The starting design is an antibody Fv, with a heavy chain (HC) and a light chain (LC), and it has no reliably modelled position on its target, the tRNA threonylcarbamoyladenosine biosynthesis protein TsaE from Chitinophagales. All structures and outcomes here come from computation, not experiment. Residues are numbered sequentially along each chain, and those without an HC or LC prefix belong to the target.

Target sequence: MTKNFSLSSLERLPDLASEIFLFCPNKKIFALSGEMGSGKTTLIGALCRMLGVKDRVTSPTFPIVNEYYATGRISHIDLYRLNSISEVLNIGIEEYLAGNEYCFIEWPQLIKILLPSDTVFIKIECDKEKRKITITSS

Starting design: VH: DVQLQESGPGLVKPSQSLSLTCTVTGYSITSIDFWNWIRQFPGNELEWMGYIDFDGDTAYNPSLKSRISITRDTSKNQFFLQLNPVTTEDTATYYCARLEHGGRYLAYWGQGTLVTVSA VL: DIKMTQSPSLMSASPGEKVTMTCSASSSISYVYWYQQKPRSSPKPWIYLTSKLVSGVPARFSGSGSGTSYSLTISSMEAEDAATYYCQQILLKVLTFGAGTKLEIK

Computed backbone of the complex, before any changes:
């Protein structure tokens, strides 16, 4: 299943986040692709706010994993800096994927093959100030 | 039913390019999954060569990275192997296979095509 | 990166015997996958996620293991089980096969 959205204003971001959850009911694992600065962290922030997160959502590029809490644990993972098998094993990626907890992954290319079959793939493409968001779910 | 079928020349000369086609029926190559090339040498050793995924992203066996290219034509539901240059050590049966995302195993294999690299 | 070592390379079993073959990884992995191949046929998926049987695989087959050590077991050998069995792992986009265990019927 694939659905396309356009985003021309950050004011519409909460509406987009709501539409994503409506299109993907009961999905927990979200893998976001897009160029640097495309809005991956910003969209994850909106999704997390819809889930009740009060904390500021920032990119976990250096710590690899940030955790937030609402009705349960929410993991925010940035794989940009991962380059080796030992780094993947050290973060315990499969434990984050095996839980029935929300998990938002930036730069998923390294581990796309490891992701569960019920993973939602979100691709953000930039056209000047506009964004095309493509949602692919099984 | 998902079917994969390899096609291409069975004989290639050393230092030339090997080009193979996998034609997929019964499933779109742009749906979630990974489209692989695997080869089996005359001694029965299996070697994974690489894949192209549903987004068009590729991954290659590091031992082949300087010689391999995997591409696709989504309008024909086909993906391709190019290995250049080849030597007699590249003589093998070449398979295309679909790797299932959630199960992470090669669920569907083609019948294989023998490629002989000989002067 | 990850090397998969299968043992033994060749084995024989009589009908009814219990068969166990092993697959060892050079570094810790999460799952192993097994394929059965008979002559003049492509490999067939057999066991996935270490212990789950592919649909149609007889219940006499089982898989187990963790870390660096994995095994395939046949509780009672049947003549149709004579084949070559390959293990496979996948980590970080790279797939690696073992060299295979050839199982023959006595």
């Amino acid at each position: 299943m694939t659905k396309n959205f356009s985003l021309s204003s950050l004011e519409r971001l909460p509406d987009l986040a709501s539409e994503i959850f409506l299109f993907c009911p009961n999905k927990k694992i979200f893998a976001l692709s897009g160029e640097m600065g495309s809005g991956k962290t910003t969209l994850i922030g909106a999704l997390c706010r819809m889930l009740g997160v009060k904390d500021r959502v920032t990119s976990p590029t250096f710590p690899i994993v940030n955790e937030y809490y609402a009705t349960g644990r929410i993991s925010h993972i940035d794989l940009y800096r991962l380059n080796s098998i030992s780094e993947v094993l050290n973060i315990g990626i499969e434990e984050y994927l095996a839980g029935n907890e929300y998990c938002f992954i930036e730069w998923p290319q390294l581990i796309k093959i490891l992701l569960p079959s019920d993973t939602v793939f979100i691709k953000i493409e930039c056209d000047k100030e506009k964004r095309k968001i493509t949602i692919t779910s099984s | 039913d998902v079917q994969l079928q390899e096609s291409g020349p069975g004989l290639v000369k050393p230092s030339q390019s090997l080009s193979l086609t996998c034609t997929v029926t019964g499933y779109s190559i742009t749906s979630i999954d990974f489209w692989n090339w695997i080869r089996q040498f005359p001694g029965n050793e299996l070697e994974w060569m690489g894949y192209i995924d549903f987004d068009g992203d590729t991954a290659y066996n590091p031992s082949l990275k300087s010689r391999i290219s995997i591409t696709r034509d989504t309008s024909k539901n086909q993906f391709f192997l190019q290995l250049n240059p080849v030597t007699t050590e590249d003589t093998a049966t070449y398979y295309c296979a679909r790797l299932e995302h959630g199960g992470r195993y090669l669920a569907y294999w083609g019948q294989g095509t023998l490629v002989t690299v000989s002067a | 990166d990850i090397k998969m070592t299968q043992s033994p390379s060749l084995m024989s079993a009589s009908p009814g015997e219990k068969v166990t073959m092993t697959c060892s990884a050079s570094s810790s992995i999460s799952y192993v996958y097994w394929y059965q191949q008979k002559p003049r046929s492509s490999p067939k998926p057999w066991i996935y996620l270490t212990s789950k049987l592919v649909s149609g695989v007889p219940a006499r087959f089982s898989g187990s293991g963790s870390g660096t050590s994995y095994s395939l077991t046949i509780s009672s050998m049947e003549a149709e089980d004579a084949a070559t069995y390959y293990c496979q792992q996948i980590l970080l986009k790279v797939l690696t096969f073992g060299a295979g265990t050839k199982l023959e019927i006595k």

Is there any binding penalty from asparagine in place of HC Tyr51? Yes, a penalty is predicted. This CDR-H2 replacement trades an aromatic ring for a small polar amide, but neither version docks convincingly, so contacts cannot explain the loss.

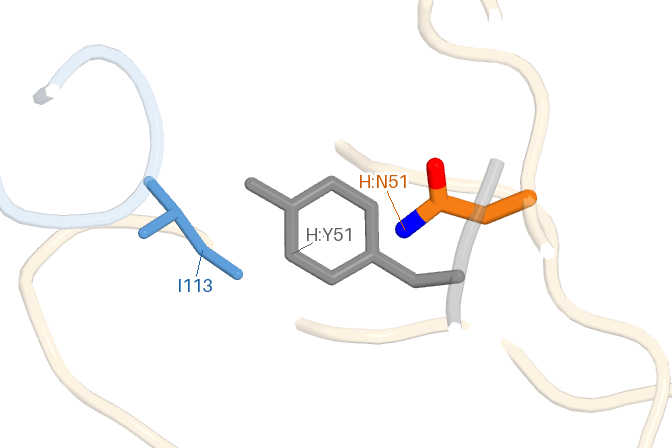
Asparagine in place of HC Tyr51 near Ile113, with the old side chain gray, the new one orange and target residues blue. These views use one predicted model apiece and draw its polar contacts as dashes; a bond that most other predictions lack is treated as absent in the text.

Can you tell me how binding shifts, if at all, with isoleucine in place of HC Leu99 and glutamate in place of HC His101? It shifts downward in the prediction. CDR-H3 gains an earlier side-chain branch and a negative charge, and the pose remains uncertain. Neither replacement can be singled out.

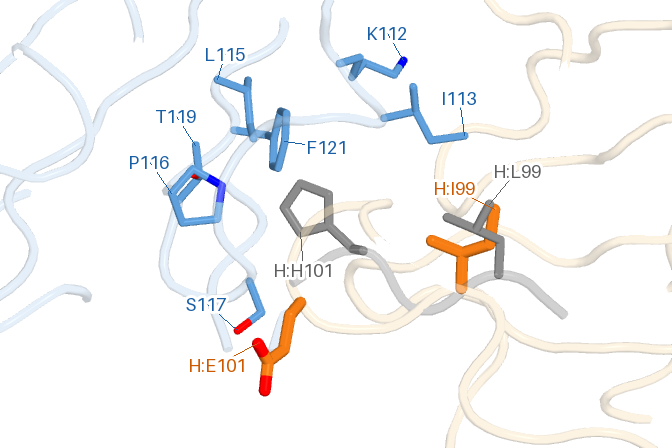
Isoleucine at HC 99 and glutamate at HC 101, with Lys112, Ile113, Ser117 and Phe121 among the residues drawn.

How should the variant with leucine in place of HC Phe34 and aspartate in place of HC His101 rank against the current lead? Below it, in predicted binding. CDR-H1 loses a ring and CDR-H3 again acquires an acid, but no dependable contacts show which matters. The starting design remains the lead.

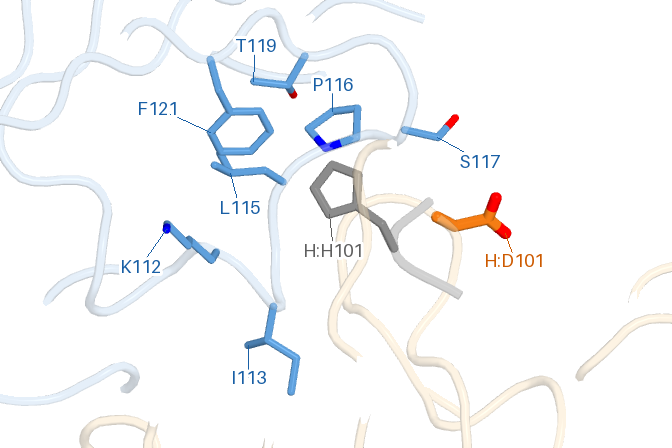
Aspartate in place of HC His101, with Lys112, Ile113, Ser117 and Phe121 among the residues drawn.

In what direction, if any, would tyrosine in place of LC Leu91 move binding? Downward, as computed. The larger side chain in CDR-L3 leaves the pose unresolved, and the reason for the drop is unclear.

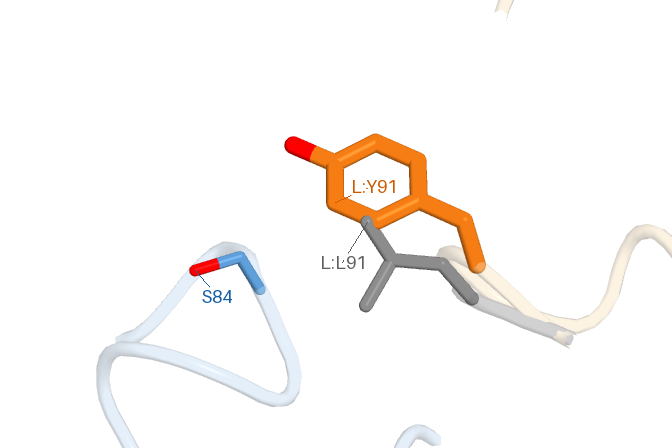
Tyrosine in place of LC Leu91 near Ser84, with the old binder laid onto the new pose.

How would you characterise the impact on the bound state of glutamate in place of HC Asp55 and glutamine in place of HC Gly102? It is predicted to be greatly stabilised, and this design becomes the current lead. A well-defined pose now appears. In CDR-H2, HC Glu55 forms a salt bridge with Lys112, lies against Lys123 and makes a backbone hydrogen bond with it. In CDR-H3, HC Gln102 rests on Ser117. Glutamate's extra reach may suit the lysines, while glutamine offers a surface that glycine lacks, but the gain belongs to the pair.

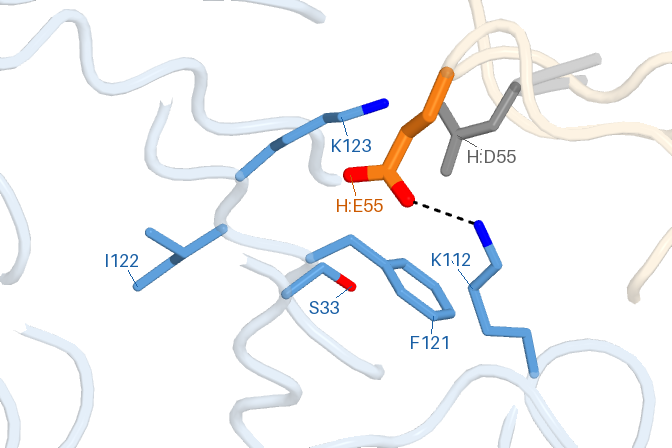
Glutamate in place of HC Asp55, with Ser33, Lys112, Phe121, Ile122 and Lys123.

Does tyrosine in place of HC Gln102 carry any binding penalty? Yes, a large one is predicted. The glutamine sits against Ser117 in a target loop, whereas the tyrosine variant has no settled pose. A bulky, rigid ring may fit this spot less well than a flexible amide.

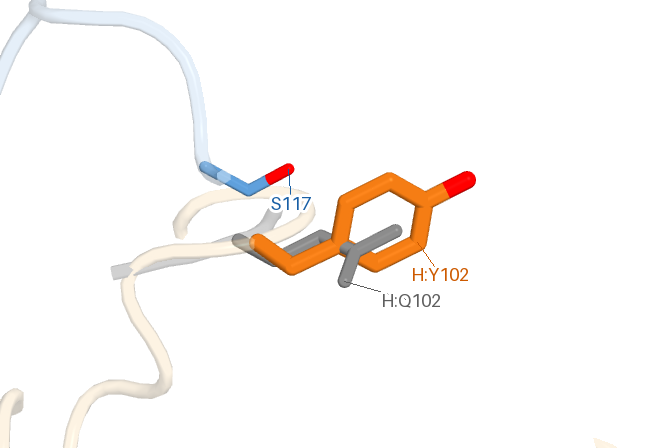
Tyrosine in place of HC Gln102, with Ser117.

How does binding shift, if at all, with leucine in place of HC Arg104? It shifts sharply downward in the model. This CDR-H3 arginine hydrogen-bonds to the backbone of Ile113 and Leu114 and leans on Leu114; with leucine, the pose becomes uncertain. Arginine probably suits the exposed carbonyls at this helix end, to which a leucine side chain cannot donate hydrogen bonds.

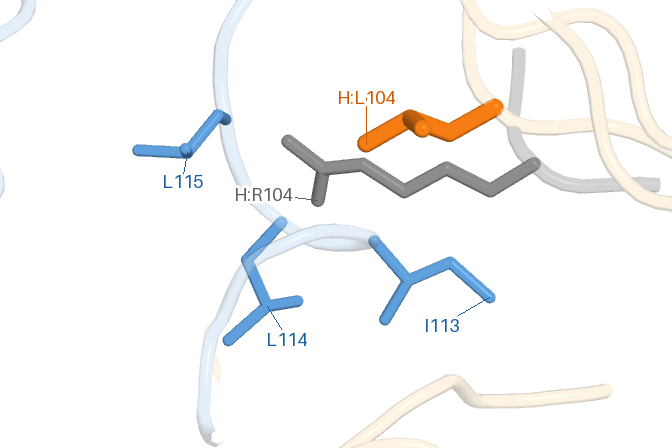
Leucine in place of HC Arg104, with Ile113, Leu114 and Leu115.

Where does the variant with glycine in place of HC Phe34 and asparagine in place of HC Gln102 rank? Far below the current lead in predicted binding. In the lead, HC Phe34 covers Lys112 and Ile113, and HC Gln102 meets Ser117. The variant cannot be placed reliably. Removing one side chain and shortening the other could each cost packing, and this round cannot separate them.

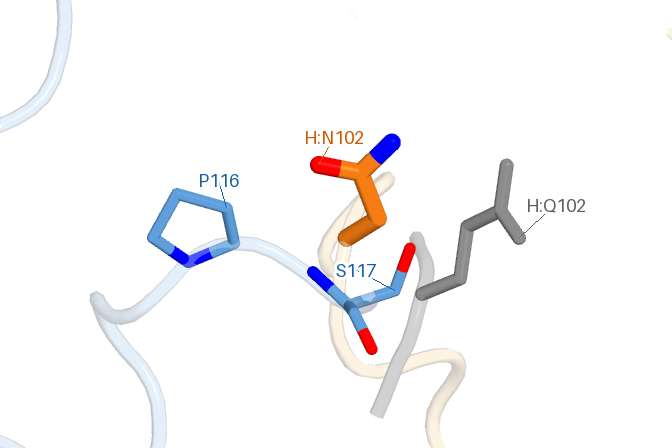
Asparagine in place of HC Gln102, with Pro116 and Ser117.

Which way, if any, would glutamine in place of HC Leu99 move binding? Steeply downward, by prediction. The leucine nestles against Ile113, and the glutamine variant loses the defined pose. A polar amide is probably a poor partner for that hydrophobic side chain.

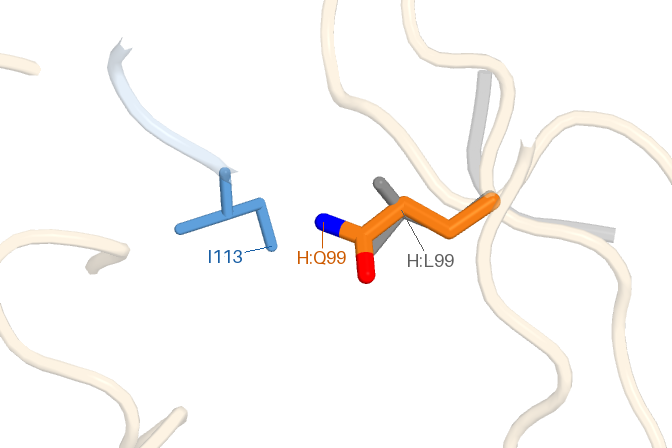
Glutamine in place of HC Leu99, with Ile113.

What does asparagine in place of HC Asp57 do to the bound state? It is strongly destabilised in the model. This CDR-H2 aspartate forms a salt bridge with Lys112, and no trustworthy pose survives the replacement. Asparagine keeps nearly the same shape, so it seems to give up the charge without adding anything to compensate.

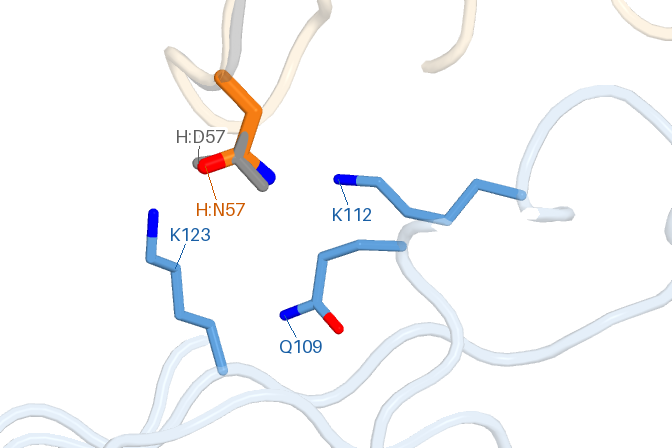
Asparagine in place of HC Asp57, laid onto the earlier design's pose, with Gln109, Lys112 and Lys123.

Any binding penalty from asparagine in place of HC Asp53 together with glycine in place of HC Arg104? Yes, a heavy one is computed. The lead uses HC Asp53 for another salt bridge to Lys112, and HC Arg104 to hold the backbone of Ile113 and Leu114. The variant can do neither and has no clear pose. Since replacing the arginine alone is already costly, the aspartate's share is unknown.

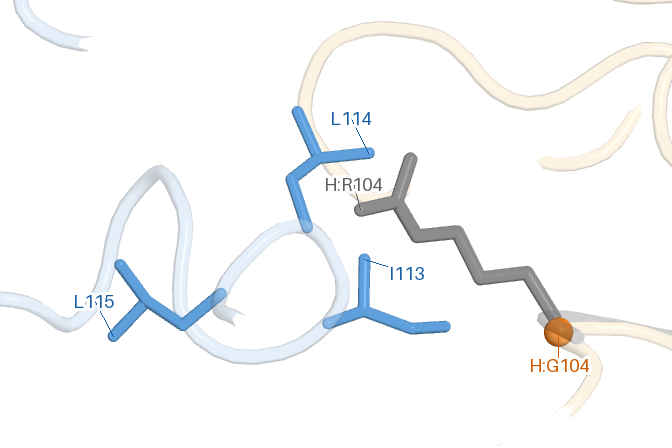
Glycine in place of HC Arg104, laid onto the earlier design's pose, with Ile113, Leu114 and Leu115.

Could you tell me whether binding shifts with tyrosine in place of HC Asp57? It shifts strongly upward in the prediction, and the variant becomes the current lead. The salt bridge from this position to Lys112 goes, and the ring instead lies against Ser33, Gln109 and Lys123. That broader contact plausibly repays the lost charge as asparagine could not, while HC Asp53 and HC Glu55 remain to pair with Lys112. The gain comes even though framework HC Arg72 now sits near the similarly charged Lys123 and HC His101 loses its contact with Ser117.

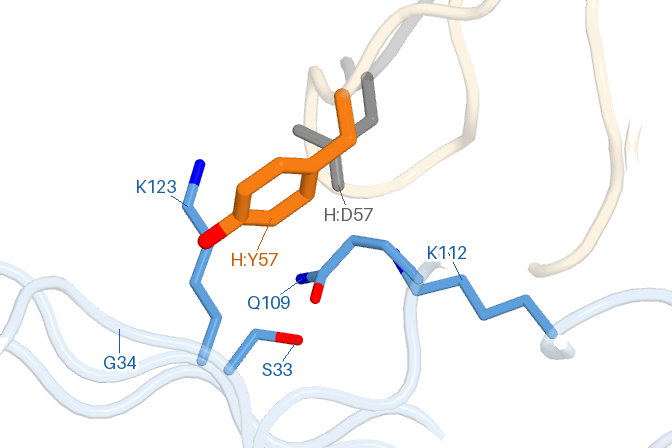
Tyrosine in place of HC Asp57, with Ser33, Gly34, Gln109, Lys112 and Lys123.

How should tryptophan in place of HC Phe34, combined with tyrosine in place of HC Asp53, rank against the current lead? Far below it, as modelled. The original residues both engage Lys112, one by packing and one by charge, and HC Phe34 also meets Ile113. With both enlarged, the pose is no longer dependable. Crowding, the missing salt bridge or both could be responsible.

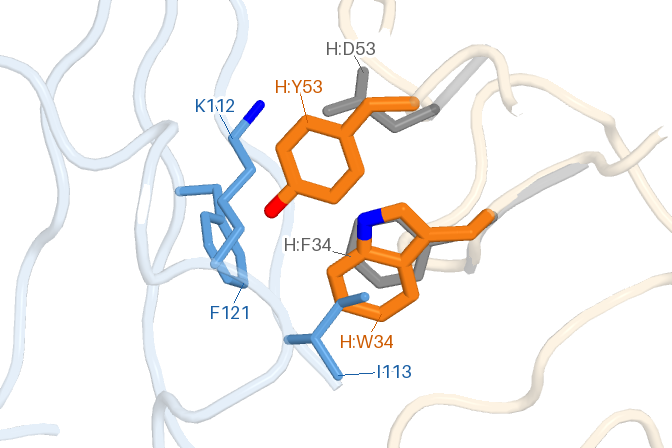
Tryptophan at HC 34 and tyrosine at HC 53, laid onto the earlier design's pose, with Lys112, Ile113 and Phe121.

In what direction, if any, would asparagine in place of LC Lys93 move binding? Upward, according to the prediction, making this the current lead. The CDR-L3 lysine only grazes Gln109, Leu110 and Ile113, whereas asparagine settles against Leu110. Next door, LC Leu92 exchanges contact with Ser84 for contact with Val88. A shorter, neutral side chain may let the loop sit more snugly on this hydrophobic patch.

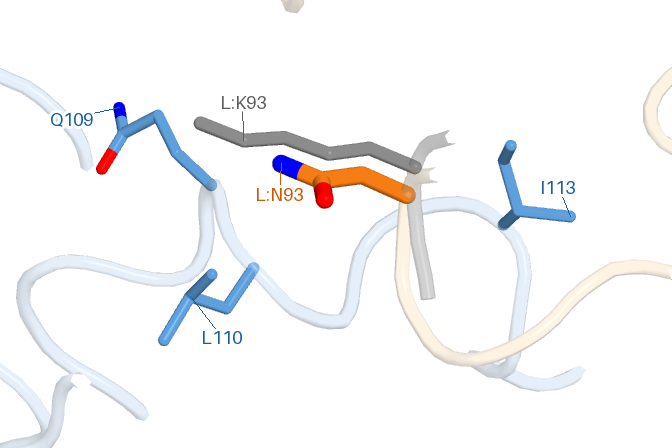
Asparagine in place of LC Lys93, with Gln109, Leu110 and Ile113.

How would you describe the effect of isoleucine in place of HC Thr30 on the bound state? It is essentially unaltered in the model, so the lead keeps threonine. This CDR-H1 residue just brushes Thr2, and isoleucine adds only a glancing contact with Thr136. The variant also lacks the lead's hydrogen bond from HC Tyr57 to the Gly34 backbone. Position 30 appears too peripheral for extra hydrophobic surface to help much.

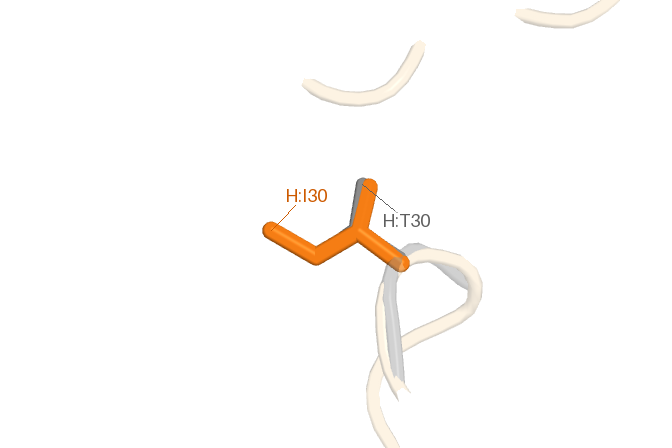
Isoleucine in place of HC Thr30, with no target residue close enough to be drawn.

Is there a binding penalty from serine in place of HC Phe34? Yes, a large one is predicted. The ring that covers Lys112 and Ile113 becomes a small polar group, and the model no longer places the binder with confidence. Made alone, this replacement shows that the position matters, most likely through hydrophobic packing.

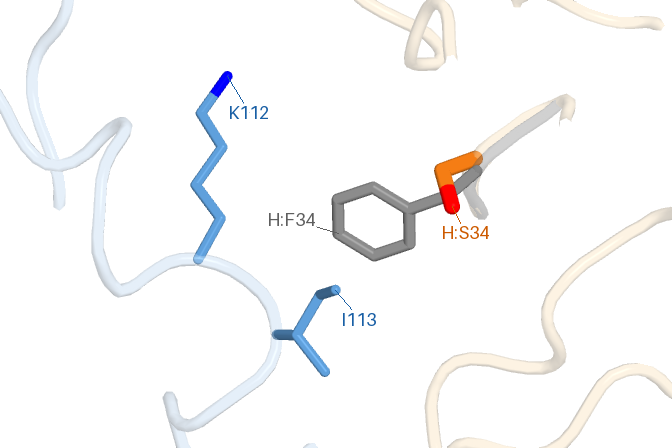
Serine in place of HC Phe34, laid onto the earlier design's pose, with Lys112 and Ile113.

The best design overall carries HC Glu55, HC Tyr57, HC Gln102 and LC Asn93. It has a confidently modelled interface and is predicted to bind far better than the starting design.

Final design: VH: DVQLQESGPGLVKPSQSLSLTCTVTGYSITSIDFWNWIRQFPGNELEWMGYIDFEGYTAYNPSLKSRISITRDTSKNQFFLQLNPVTTEDTATYYCARLEHQGRYLAYWGQGTLVTVSA VL: DIKMTQSPSLMSASPGEKVTMTCSASSSISYVYWYQQKPRSSPKPWIYLTSKLVSGVPARFSGSGSGTSYSLTISSMEAEDAATYYCQQILLNVLTFGAGTKLEIK

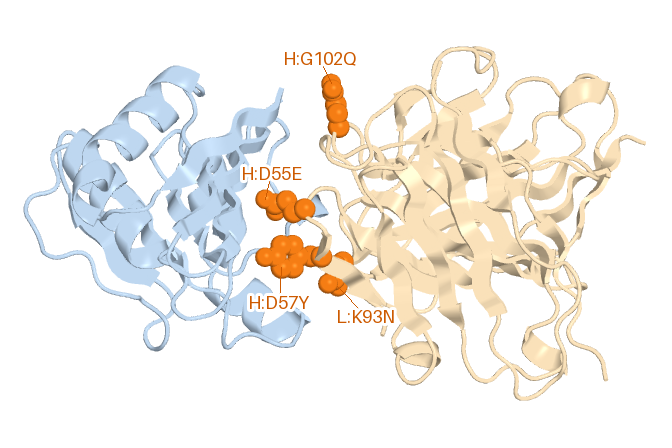
The whole final complex, with the target pale blue, the binder pale orange and side chains that differ from the start as orange spheres.

The predictions favor a binder centred on the short helix from Lys112 to Leu114. Lys112 takes acidic partners at HC 53 and HC 55, while Ile113 takes hydrophobic cover from HC Phe34, HC Tyr51 and LC Ile90. HC Arg104 and HC His101 supply hydrogen bonds to the target backbone in and just beyond this helix. Leucine is favored over glutamine at HC 99, and glutamine over tyrosine at HC 102, although neither has a clear contact in the final model.

Around that centre, the modelled interface favors tyrosine at HC 57, against Ser33, Gln109 and Lys123, and compact, neutral asparagine at LC 93, against Leu110. HC Ile32 and HC Phe54 give nonpolar cover to Phe121 and Thr136, as LC Leu91 and LC Leu92 do around Ile85, though most of these positions are untested. The predictions argue against putting polar side chains at HC 34 or HC 99, removing the hydrogen-bond donors of HC Arg104, or giving up a salt bridge to Lys112 without new packing in return.